User: What surface does this antibody Fv cover on its target, a bacterial protein annotated as DNA polymerase beta?

Target: MIRLNSAQQNKLKKAGVIALFLFGSKALGVDGPLSDTDIAILLDKKVPEDQIFRKSVDYEYFISNLFPKIKDIEVTLLNNAPIGLQTTILREGKLLFCADYQKLADFREKTIILACDLLPFIQYHQQNFLNRFYANTT

Starting binder: VH: QVQLQESGPGLVKPSETLSLTCAVSGYSVEDLQQIGWIRQPPGKGLEWIGSIDVLDIIRYNPSLKSRVTISVDTSKNQFSLKLSSVTAADTAVYYCAGSVDYSDSFDNWGQGTLVTVSS VL: QSVLTQPPSVSAAPGQKVTISCSGSSSNIGGYSVSWYQQLPGTAPKRLIYDNNKRSSGIPDRFSGSKSGTSATLGITGLQTGDEADYYCGTYDISRYYVFGGGTKLEIK

Modelled complex:
Amino acid sequence: MIRLNSAQQNKLKKAGVIALFLFGSKALGVDGPLSDTDIAILLDKKVPEDQIFRKSVDYEYFISNLFPKIKDIEVTLLNNAPIGLQTTILREGKLLFCADYQKLADFREKTIILACDLLPFIQYHQQNFLNRFYANTT
Amino acid sequence: QVQLQESGPGLVKPSETLSLTCAVSGYSVEDLQQIGWIRQPPGKGLEWIGSIDVLDIIRYNPSLKSRVTISVDTSKNQFSLKLSSVTAADTAVYYCAGSVDYSDSFDNWGQGTLVTVSS
Amino acid sequence: QSVLTQPPSVSAAPGQKVTISCSGSSSNIGGYSVSWYQQLPGTAPKRLIYDNNKRSSGIPDRFSGSKSGTSATLGITGLQTGDEADYYCGTYDISRYYVFGGGTKLEIK
């Protein structure tokens, strides 16, 4: 169980983190000794496309330093993740921290609306359907 | 409106430590997306010295890394530069700079302060 | 000496246009956002362009930026005598350090 003290929470707020989730095998309790700790962060502002790689590396270092006793942390920028992963994390993830409940609720609502618009395509052809969809809408 | 102002000695003896402070006003130093130091030897170009971002990640110019320390004092709303073992080659105008926006750049600069390394 | 190469100088007449190039590599310009800085004589640098092509607040639209592959370009149209300055490109490198170009002196004849 990951718990945050006041100093950790203040650092997350200053870093622009709205919410922090544990997800993947450790959140579902099916983890093994080689399992990574999957952390998702919801940022106050979406990272520009040409900065995603560097910011992901930077936030991974930041989160790892914030929890020095946890090995093999992998960070997902929730704002920039594919819609399927966003819905999975919001549904199945364990919320570890939230700085602004209203902003989290707004993000959940927007994610649900987008997922519902795409649900018939996702259910039928999950892995490749969005690529066909985007190719046909141009 | 963010304002940055360098302060410190204008003359430093060789082998000593150059020490500068940047006062931040109109904004909290801990909320800037990054803060850093840039120098410019007389008649030459800009050289980035190092920076600290809002994630507390510190980066230094590899050519200076062994001699440089950048730190933040949130209680005074300031950040500082220490450059040890200076030589005449460290004579330059020193700028503090930072960013408010999420860009990977420096949108606010101090006016600069000349530091001369001379016996 | 800089890993970002700029021409040492460019010149043009008032009212004309000029471009200033900045050449780097896949480790910097190719993967990171480019910014441009103007340094008027005797003053601190001022950011003109960030995120490759976005103007800072208060910068007129005759200043423009672009990036293609591992090169970036600053464009200035309607040149004025007050544009005479040194211009620097800057970007991060994958090795996690910031680098400035060598600078370009713009002379207005």
């Amino acid at each position: 169980m990951i718990r945050l003290n006041s100093a950790q929470q203040n650092k997350l707020k200053k870093a622009g983190v709205i919410a922090l989730f544990l997800f993947g095998s450790k959140a579902l309790g099916v983890d093994g000794p080689l399992s990574d700790t999957d952390i998702a962060i919801l940022l106050d502002k979406k990272v520009p496309e040409d900065q995603i790689f560097r910011k992901s590396v930077d936030y991974e270092y930041f989160i790892s330093n914030l929890f020095p006793k946890i090995k093999d942390i992998e960070v997902t920028l929730l704002n920039n993740a594919p819609i399927g992963l966003q819905t999975t994390i919001l549904r199945e993830g364990k919320l570890l921290f939230c700085a602004d409940y209203q902003k989290l609720a707004d993000f959940r609502e927007k994610t649900i609306i987008l997922a519902c618009d795409l649900l018939p395509f996702i259910q039928y052809h999950q892995q490749n359907f969005l690529n066909r969809f985007y190719a046909n809408t141009t | 409106q963010v304002q940055l102002q360098e302060s410190g000695p204008g003359l430093v003896k060789p082998s000593e430590t150059l020490s500068l402070t940047c006062a931040v006003s109109g904004y909290s130093v801990e909320d800037l997306q990054q803060i850093g130091w840039i120098r410019q030897p007389p008649g030459k170009g800009l050289e980035w010295i190092g920076s600290i971002d809002v994630l507390d990640i510190i980066r230094y110019n590899p050519s200076l890394k062994s001699r440089v320390t950048i730190s933040v004092d949130t209680s005074k709303n300031q950040f500082s530069l220490k450059l040890s073992s200076v030589t005449a080659a460290d004579t330059a105008v020193y700028y503090c700079a930072g960013s408010v926006d999420y860009s990977d750049s420096f949108d606010n600069w101090g006016q600069g302060t000349l530091v001369t390394v001379s016996s | 000496q800089s890993v970002l190469t700029q021409p040492p100088s460019v010149s043009a007449a008032p009212g004309q246009k000029v471009t200033i190039s900045c050449s780097g590599s896949s480790s910097n310009i190719g993967g990171y956002s480019v910014s441009w800085y103007q340094q008027l004589p005797g003053t601190a640098p001022k950011r003109l362009i960030y995120d490759n092509n976005k103007r800072s607040s208060g910068i007129p639209d005759r200043f423009s930026g672009s990036k293609s592959g591992t090169s970036a370009t600053l464009g200035i149209t309607g040149l004025q005598t007050g544009d005479e300055a040194d211009y620097y490109c800057g970007t991060y490198d994958i090795s996690r350090y910031y680098v400035f170009g060598g600078g370009t002196k713009l002379e207005i004849k």

Reply: It covers a charged, largely helical patch, including K14, A15 and the stretch from D50 to F62, plus a loop around K45. All structures and binding outcomes here are computational estimates, and none has been measured. Numbering is sequential along each chain. Binder residues carry HC or LC, for heavy or light chain, and target residues have no prefix. Each mutant is compared with the reference, the best design so far.

User: HC I57 rests against D58 and Y61, and LC S33 hydrogen-bonds to D50. What do HC I57→E and LC S33→L do together?

Reply: The calculation strongly disfavors them and finds no reliable binding mode. Glutamate may be repelled by D58, and leucine cannot keep the hydrogen bond, but either swap could be responsible.

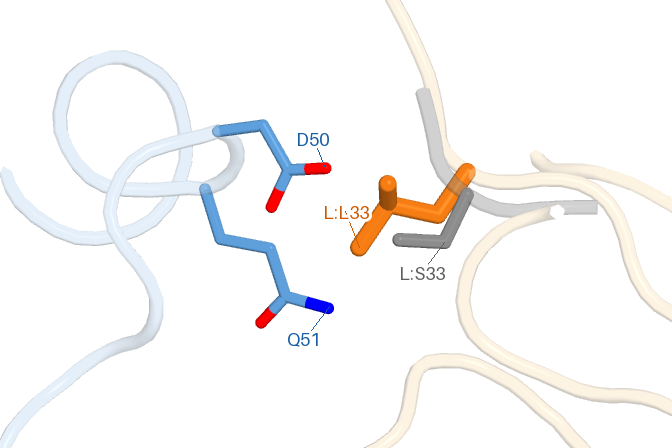
LC S33→L near D50 and Q51, with the old side chain gray, the new one orange and target residues blue. Dashes in these pictures mark polar contacts in a single prediction; only those that persist from model to model count as bonds in the text.

User: LC G31 only grazes D50. What about LC G31→V?

Reply: Predicted binding is essentially unchanged, so the reference stays. Valine also just brushes D50, apparently adding little.

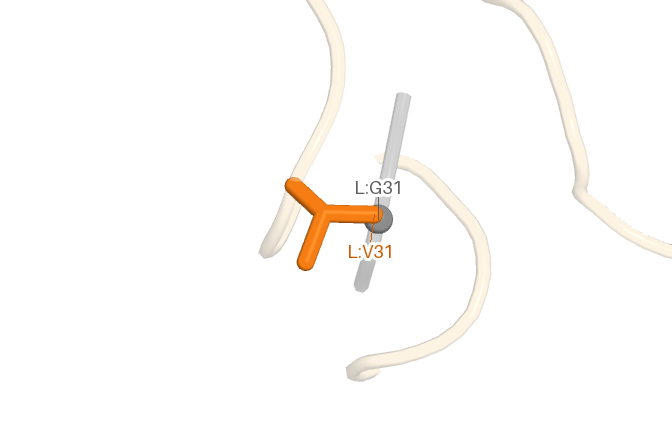
LC G31→V, with no target residue close enough to draw.

User: HC R59 forms a salt bridge with D58, close to the like-charged R54, and HC Y102 leans on K45. How do HC R59→H and HC Y102→E fare?

Reply: They are predicted to weaken binding greatly, leaving no trustworthy pose. Histidine is shorter and mostly neutral, so it probably cannot sustain the bridge, though this mutant cannot separate the swaps.

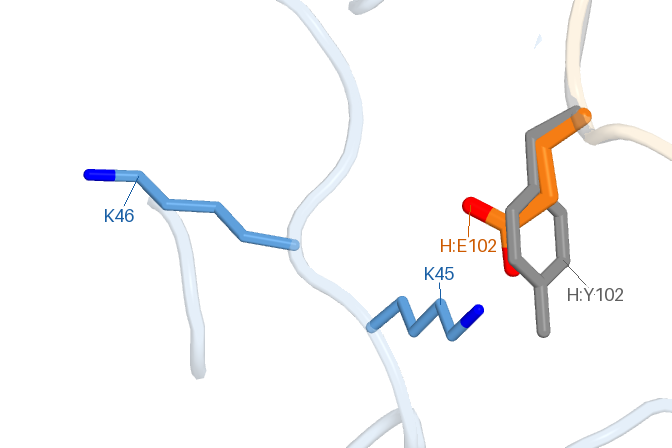
HC Y102→E laid onto the reference pose, beside K45 and K46.

User: And HC Y102→E alone, replacing that ring against K45?

Reply: The calculation is indifferent, and the reference stands. Glutamate only skims K45, Q51 and K55. The tyrosine therefore seems dispensable, which points to HC R59→H in the previous loss.

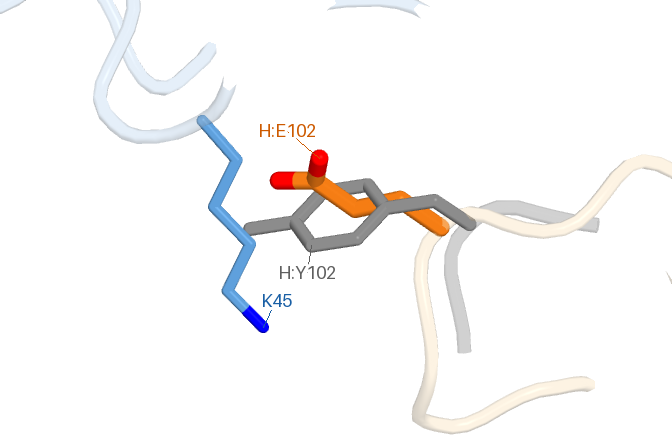
HC Y102→E beside K45.

User: What if those partners of D58 and K45 change through HC R59→N and HC Y102→S?

Reply: This mutant is heavily disfavored by the calculation, with no dependable pose. Losing the positive charge facing D58 is again the likely cause, although the serine is untested alone.

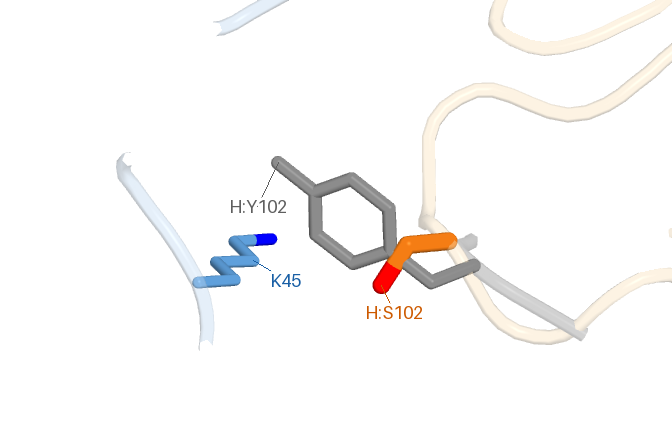
HC Y102→S beside K45.

User: How does HC Y102→R compare with tyrosine's contact on K45?

Reply: It is predicted to strengthen binding and becomes the reference. Arginine lies against D44, forms a salt bridge with it, and hydrogen-bonds to Y59 and the A15 backbone. Its reach and positive tip seem to suit this acidic spot. Elsewhere, HC D31 gains a salt bridge with K14, while LC D51 loses its hydrogen bond to Q51.

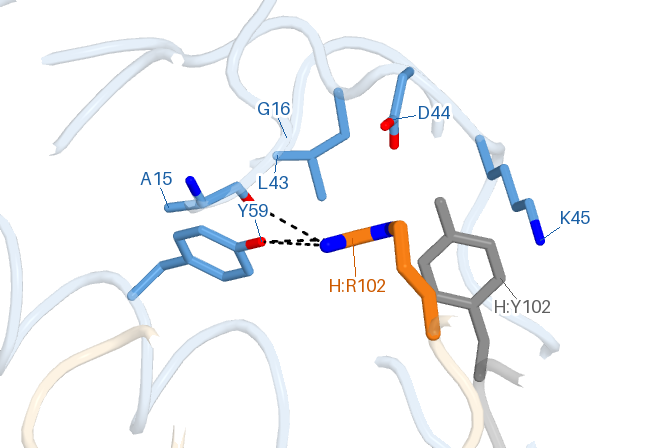
HC Y102→R among A15, D44, K45 and Y59.

User: HC V54 touches K14, HC I57 meets D58 and Y61, LC S33 hydrogen-bonds to D50 and Q51, and LC D51 grazes Q51. What about HC V54→F, HC I57→M, LC S33→L and LC D51→N?

Reply: The calculation disfavors the set. Phenylalanine lies against A15 and Y59, methionine keeps only Y61, leucine touches Q51, and asparagine has no lasting contact. HC D31 also leaves K14. The lost polar bonds may outweigh the new packing.

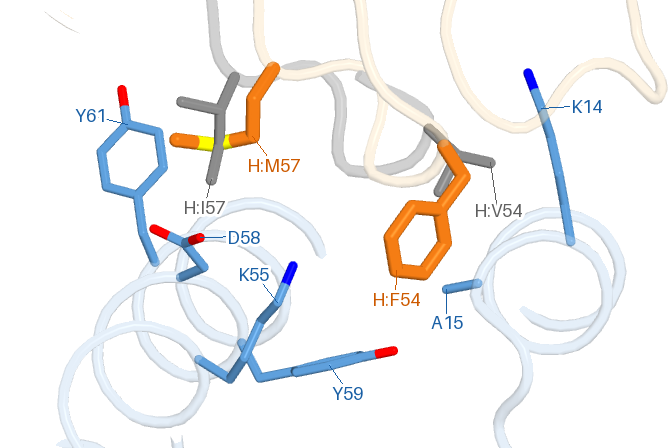
HC V54→F and HC I57→M near K14, A15, D58, Y59 and Y61.

User: HC L32 has no steady target contact, while HC R102 holds D44, A15 and Y59. What happens with HC L32→F and HC R102→F?

Reply: Binding is predicted to weaken. HC F32 stays off the target, and HC F102 settles against V47, P48 and K55. LC D51 regains its bond to Q51, but HC D31 loses K14. Ring packing seems a poor substitute for arginine's polar network.

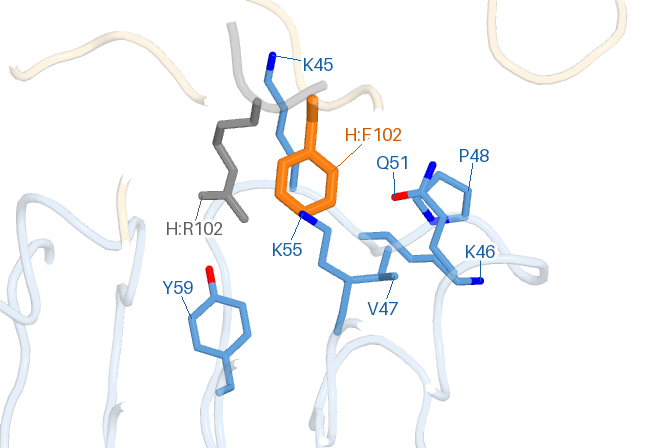
HC R102→F near V47, P48 and K55.

User: Consider HC R102→E, HC D107→A, LC Y32→S and LC Y97→R. HC R102 bridges to D44, LC Y32 lies on R54, and the other two lack steady contacts.

Reply: The predicted weakening is large. Glutamate touches only K45, serine barely reaches D50 and R54, and the other two remain uninvolved. HC D31 again loses K14. Reversing the charge facing D44 plausibly contributes, as may removing the ring from R54.

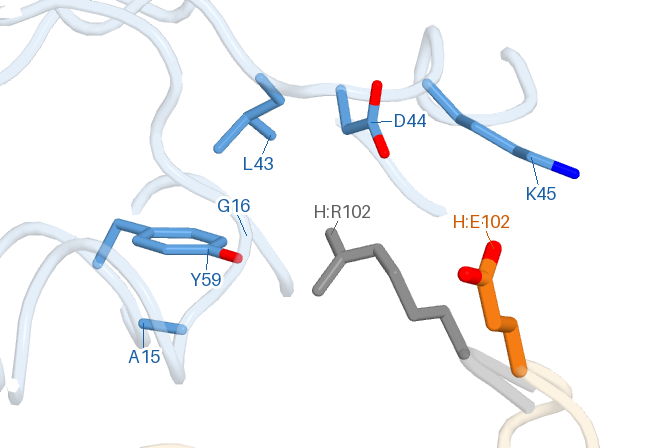
HC R102→E near A15, D44, K45 and Y59.

User: What about HC R102→Y, at the partner of D44, with LC S33→Y, at the serine bonded to D50 and Q51?

Reply: The pair is strongly disfavored by the calculation, and no credible pose emerges. The starting design binds in the model with HC Y102, so that reversion alone seems insufficient to explain this. The bulkier LC Y33 may fit poorly in this setting.

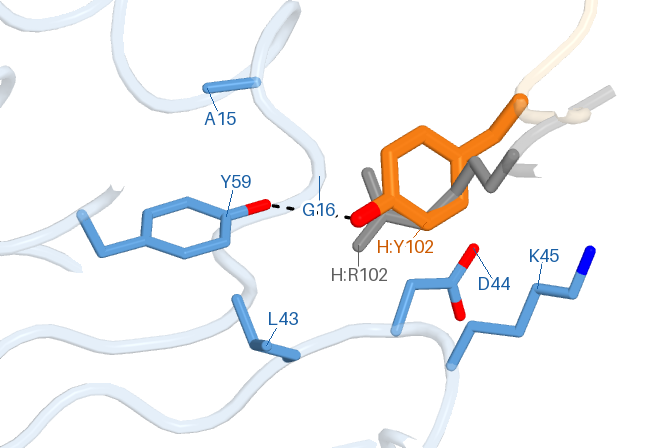
HC R102→Y near A15, D44 and Y59.

User: Suppose LC S33→Y comes with LC Y32→D. The old residues bond to D50 and Q51, and lie on R54, respectively.

Reply: The calculation favors this mutant, making it the reference. LC D32 forms a salt bridge with R54, a hydrogen bond to Q51 and a backbone-to-backbone bond with D50. LC Y33 covers P48, D50 and Q51. HC D104 gains a bond to Q51, though HC R102 loses its bond to A15. Shrinking one residue may make room for the neighboring ring, but the credit belongs to the pair.

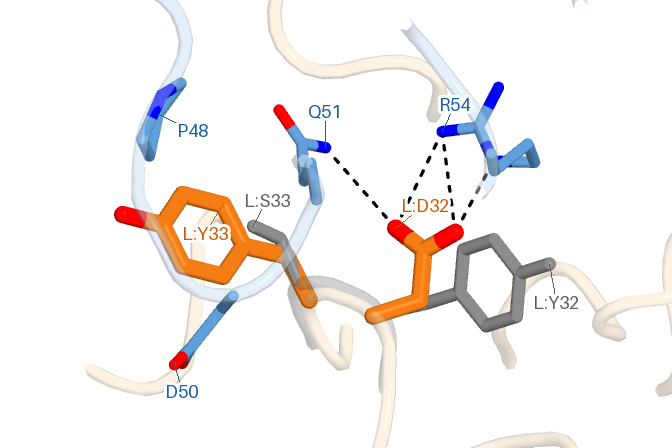
LC Y32→D and LC S33→Y beside P48, D50, Q51 and R54.

User: How about HC V29→I, LC G30→R, LC V34→F and LC I94→S? Only LC I94 has a steady contact, with F53.

Reply: Together they are predicted to strengthen binding and become the reference. The pose shifts, with LC R30 and LC S94 both against D50, while the other two stay off the target. HC Q33 bonds to the K14 backbone and HC R102 regains A15, but the salt bridges from HC E30 to K14 and HC D104 to R54 disappear. Arginine may complement the acidic D50, though no swap is isolated.

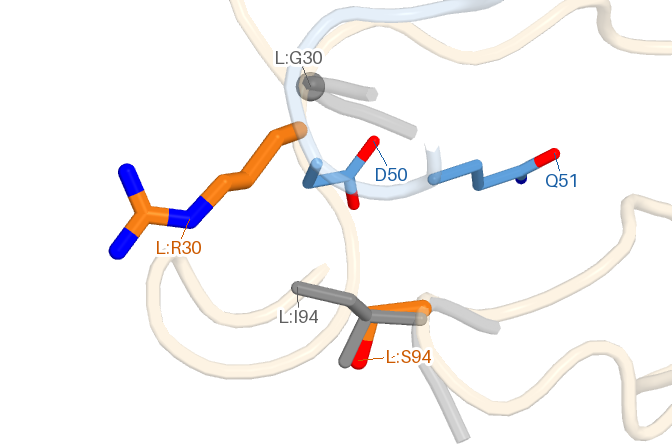
LC I94→S and LC G30→R near D50 and Q51, with the old binder laid onto the new pose.

User: Here HC L55 contacts D58, Y59 and F62, and HC R102 engages A15, G16, D44 and K45. LC R30 touches D50, and LC D32 sits on P48 near D50. What do HC L55→Y, HC R102→Y, LC R30→K and LC D32→N do?

Reply: The calculation sharply disfavors them and yields no convincing pose. Losing the D44 bridge and crowding the leucine's site are both plausible causes.

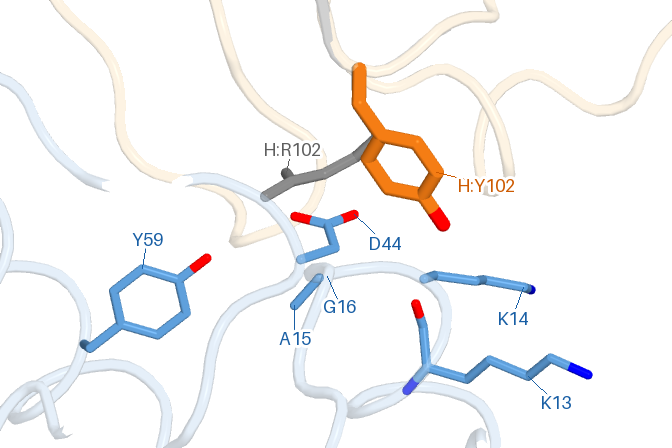
HC R102→Y laid onto the reference pose, near A15, G16 and D44.

User: And HC L32→F with LC S95→I? The leucine has no steady contact, and the serine grazes R54.

Reply: This pair is favored by the calculation and becomes the reference. Phenylalanine stays off the target and isoleucine only brushes R54, so the contacts do not explain the gain.

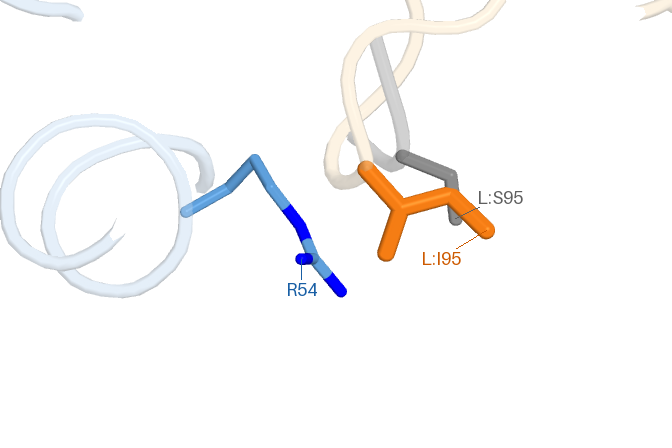
LC S95→I near R54.

User: HC D56 grazes Y61, LC R30 touches D50, and LC Y92 makes a backbone bond with Q51. LC Y33 covers K45 and P48 and bonds to the K46 backbone. What about HC D56→L, LC R30→H, LC Y33→Q and LC Y92→H?

Reply: They are predicted to weaken binding substantially. Leucine skims Y61 and N65, and LC H30 hydrogen-bonds to D50, but LC Q33 and LC H92 lose steady contact. HC D31 and HC Q33 also lose their bonds to K14. Removing the two tyrosines probably matters.

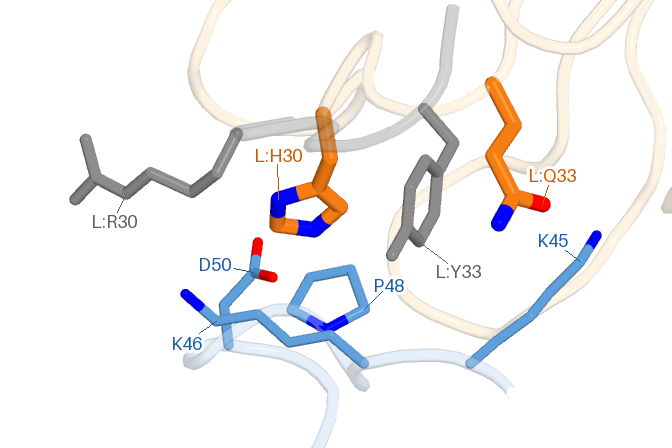
LC R30→H and LC Y33→Q near K45, K46, P48 and D50.

User: What of HC D56→E, at the edge of Y61, with LC Y33→K, replacing the ring on K45 and P48?

Reply: The calculation disfavors this by a wide margin. Glutamate gains a salt bridge with K11, but lysine makes no lasting contact, and LC S94 and LC R96 lose contacts too. Lysine lacks the ring's flat face and may be repelled by K45 and K46.

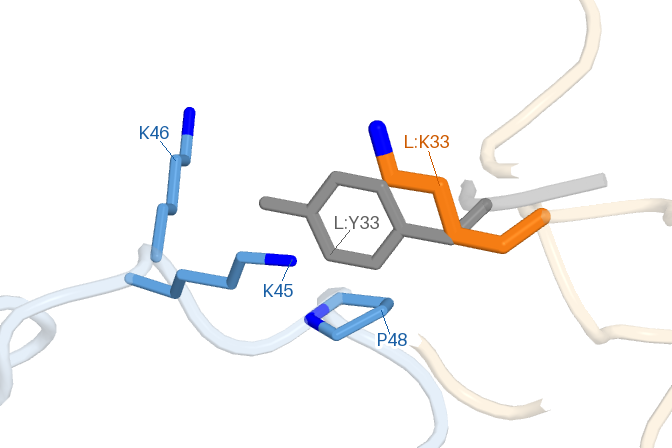
LC Y33→K beside K45, K46 and P48.

User: Which design comes out best, and what does this target want?

Reply: The reference reached with HC L32→F and LC S95→I is best, and is predicted to bind far more strongly than the start. It also carries HC V29→I, HC Y102→R, LC G30→R, LC Y32→D, LC S33→Y, LC V34→F and LC I94→S.

Final binder: VH: QVQLQESGPGLVKPSETLSLTCAVSGYSIEDFQQIGWIRQPPGKGLEWIGSIDVLDIIRYNPSLKSRVTISVDTSKNQFSLKLSSVTAADTAVYYCAGSVDRSDSFDNWGQGTLVTVSS VL: QSVLTQPPSVSAAPGQKVTISCSGSSSNIRGDYFSWYQQLPGTAPKRLIYDNNKRSSGIPDRFSGSKSGTSATLGITGLQTGDEADYYCGTYDSIRYYVFGGGTKLEIK

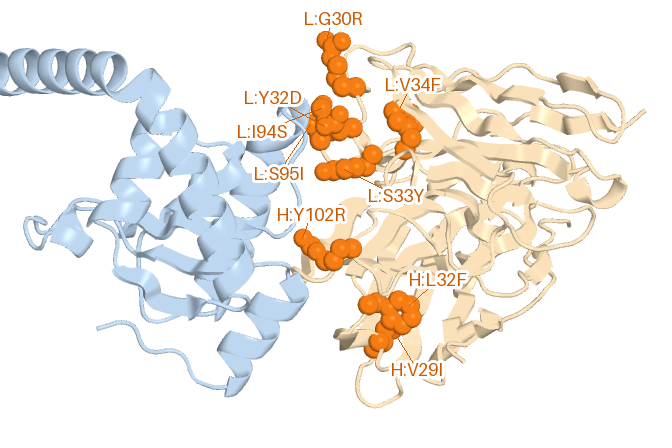
The final complex, with the target pale blue, the binder pale orange and side chains that differ from the start as orange spheres.

The predictions favor arginines facing the target's acids: HC R102 at D44, the only gain traced to a single swap, and HC R59 at D58. They also favor an aromatic LC Y33 over K45 and P48, alongside the smaller LC D32. In the final model, aliphatic HC V54, HC L55 and HC I57 cover A15, Y59, Y61 and F62, while HC D31 and HC Q33 hold K14. LC R30 and LC S94 meet D50, and LC Y92, LC D93 and LC R96 hydrogen-bond to Q51.

Although the evidence comes from combined swaps, the predictions argue against removing either the HC R59 or HC R102 charge, placing an acid at HC I57 beside D58, or trading the LC Y33 ring for glutamine or lysine.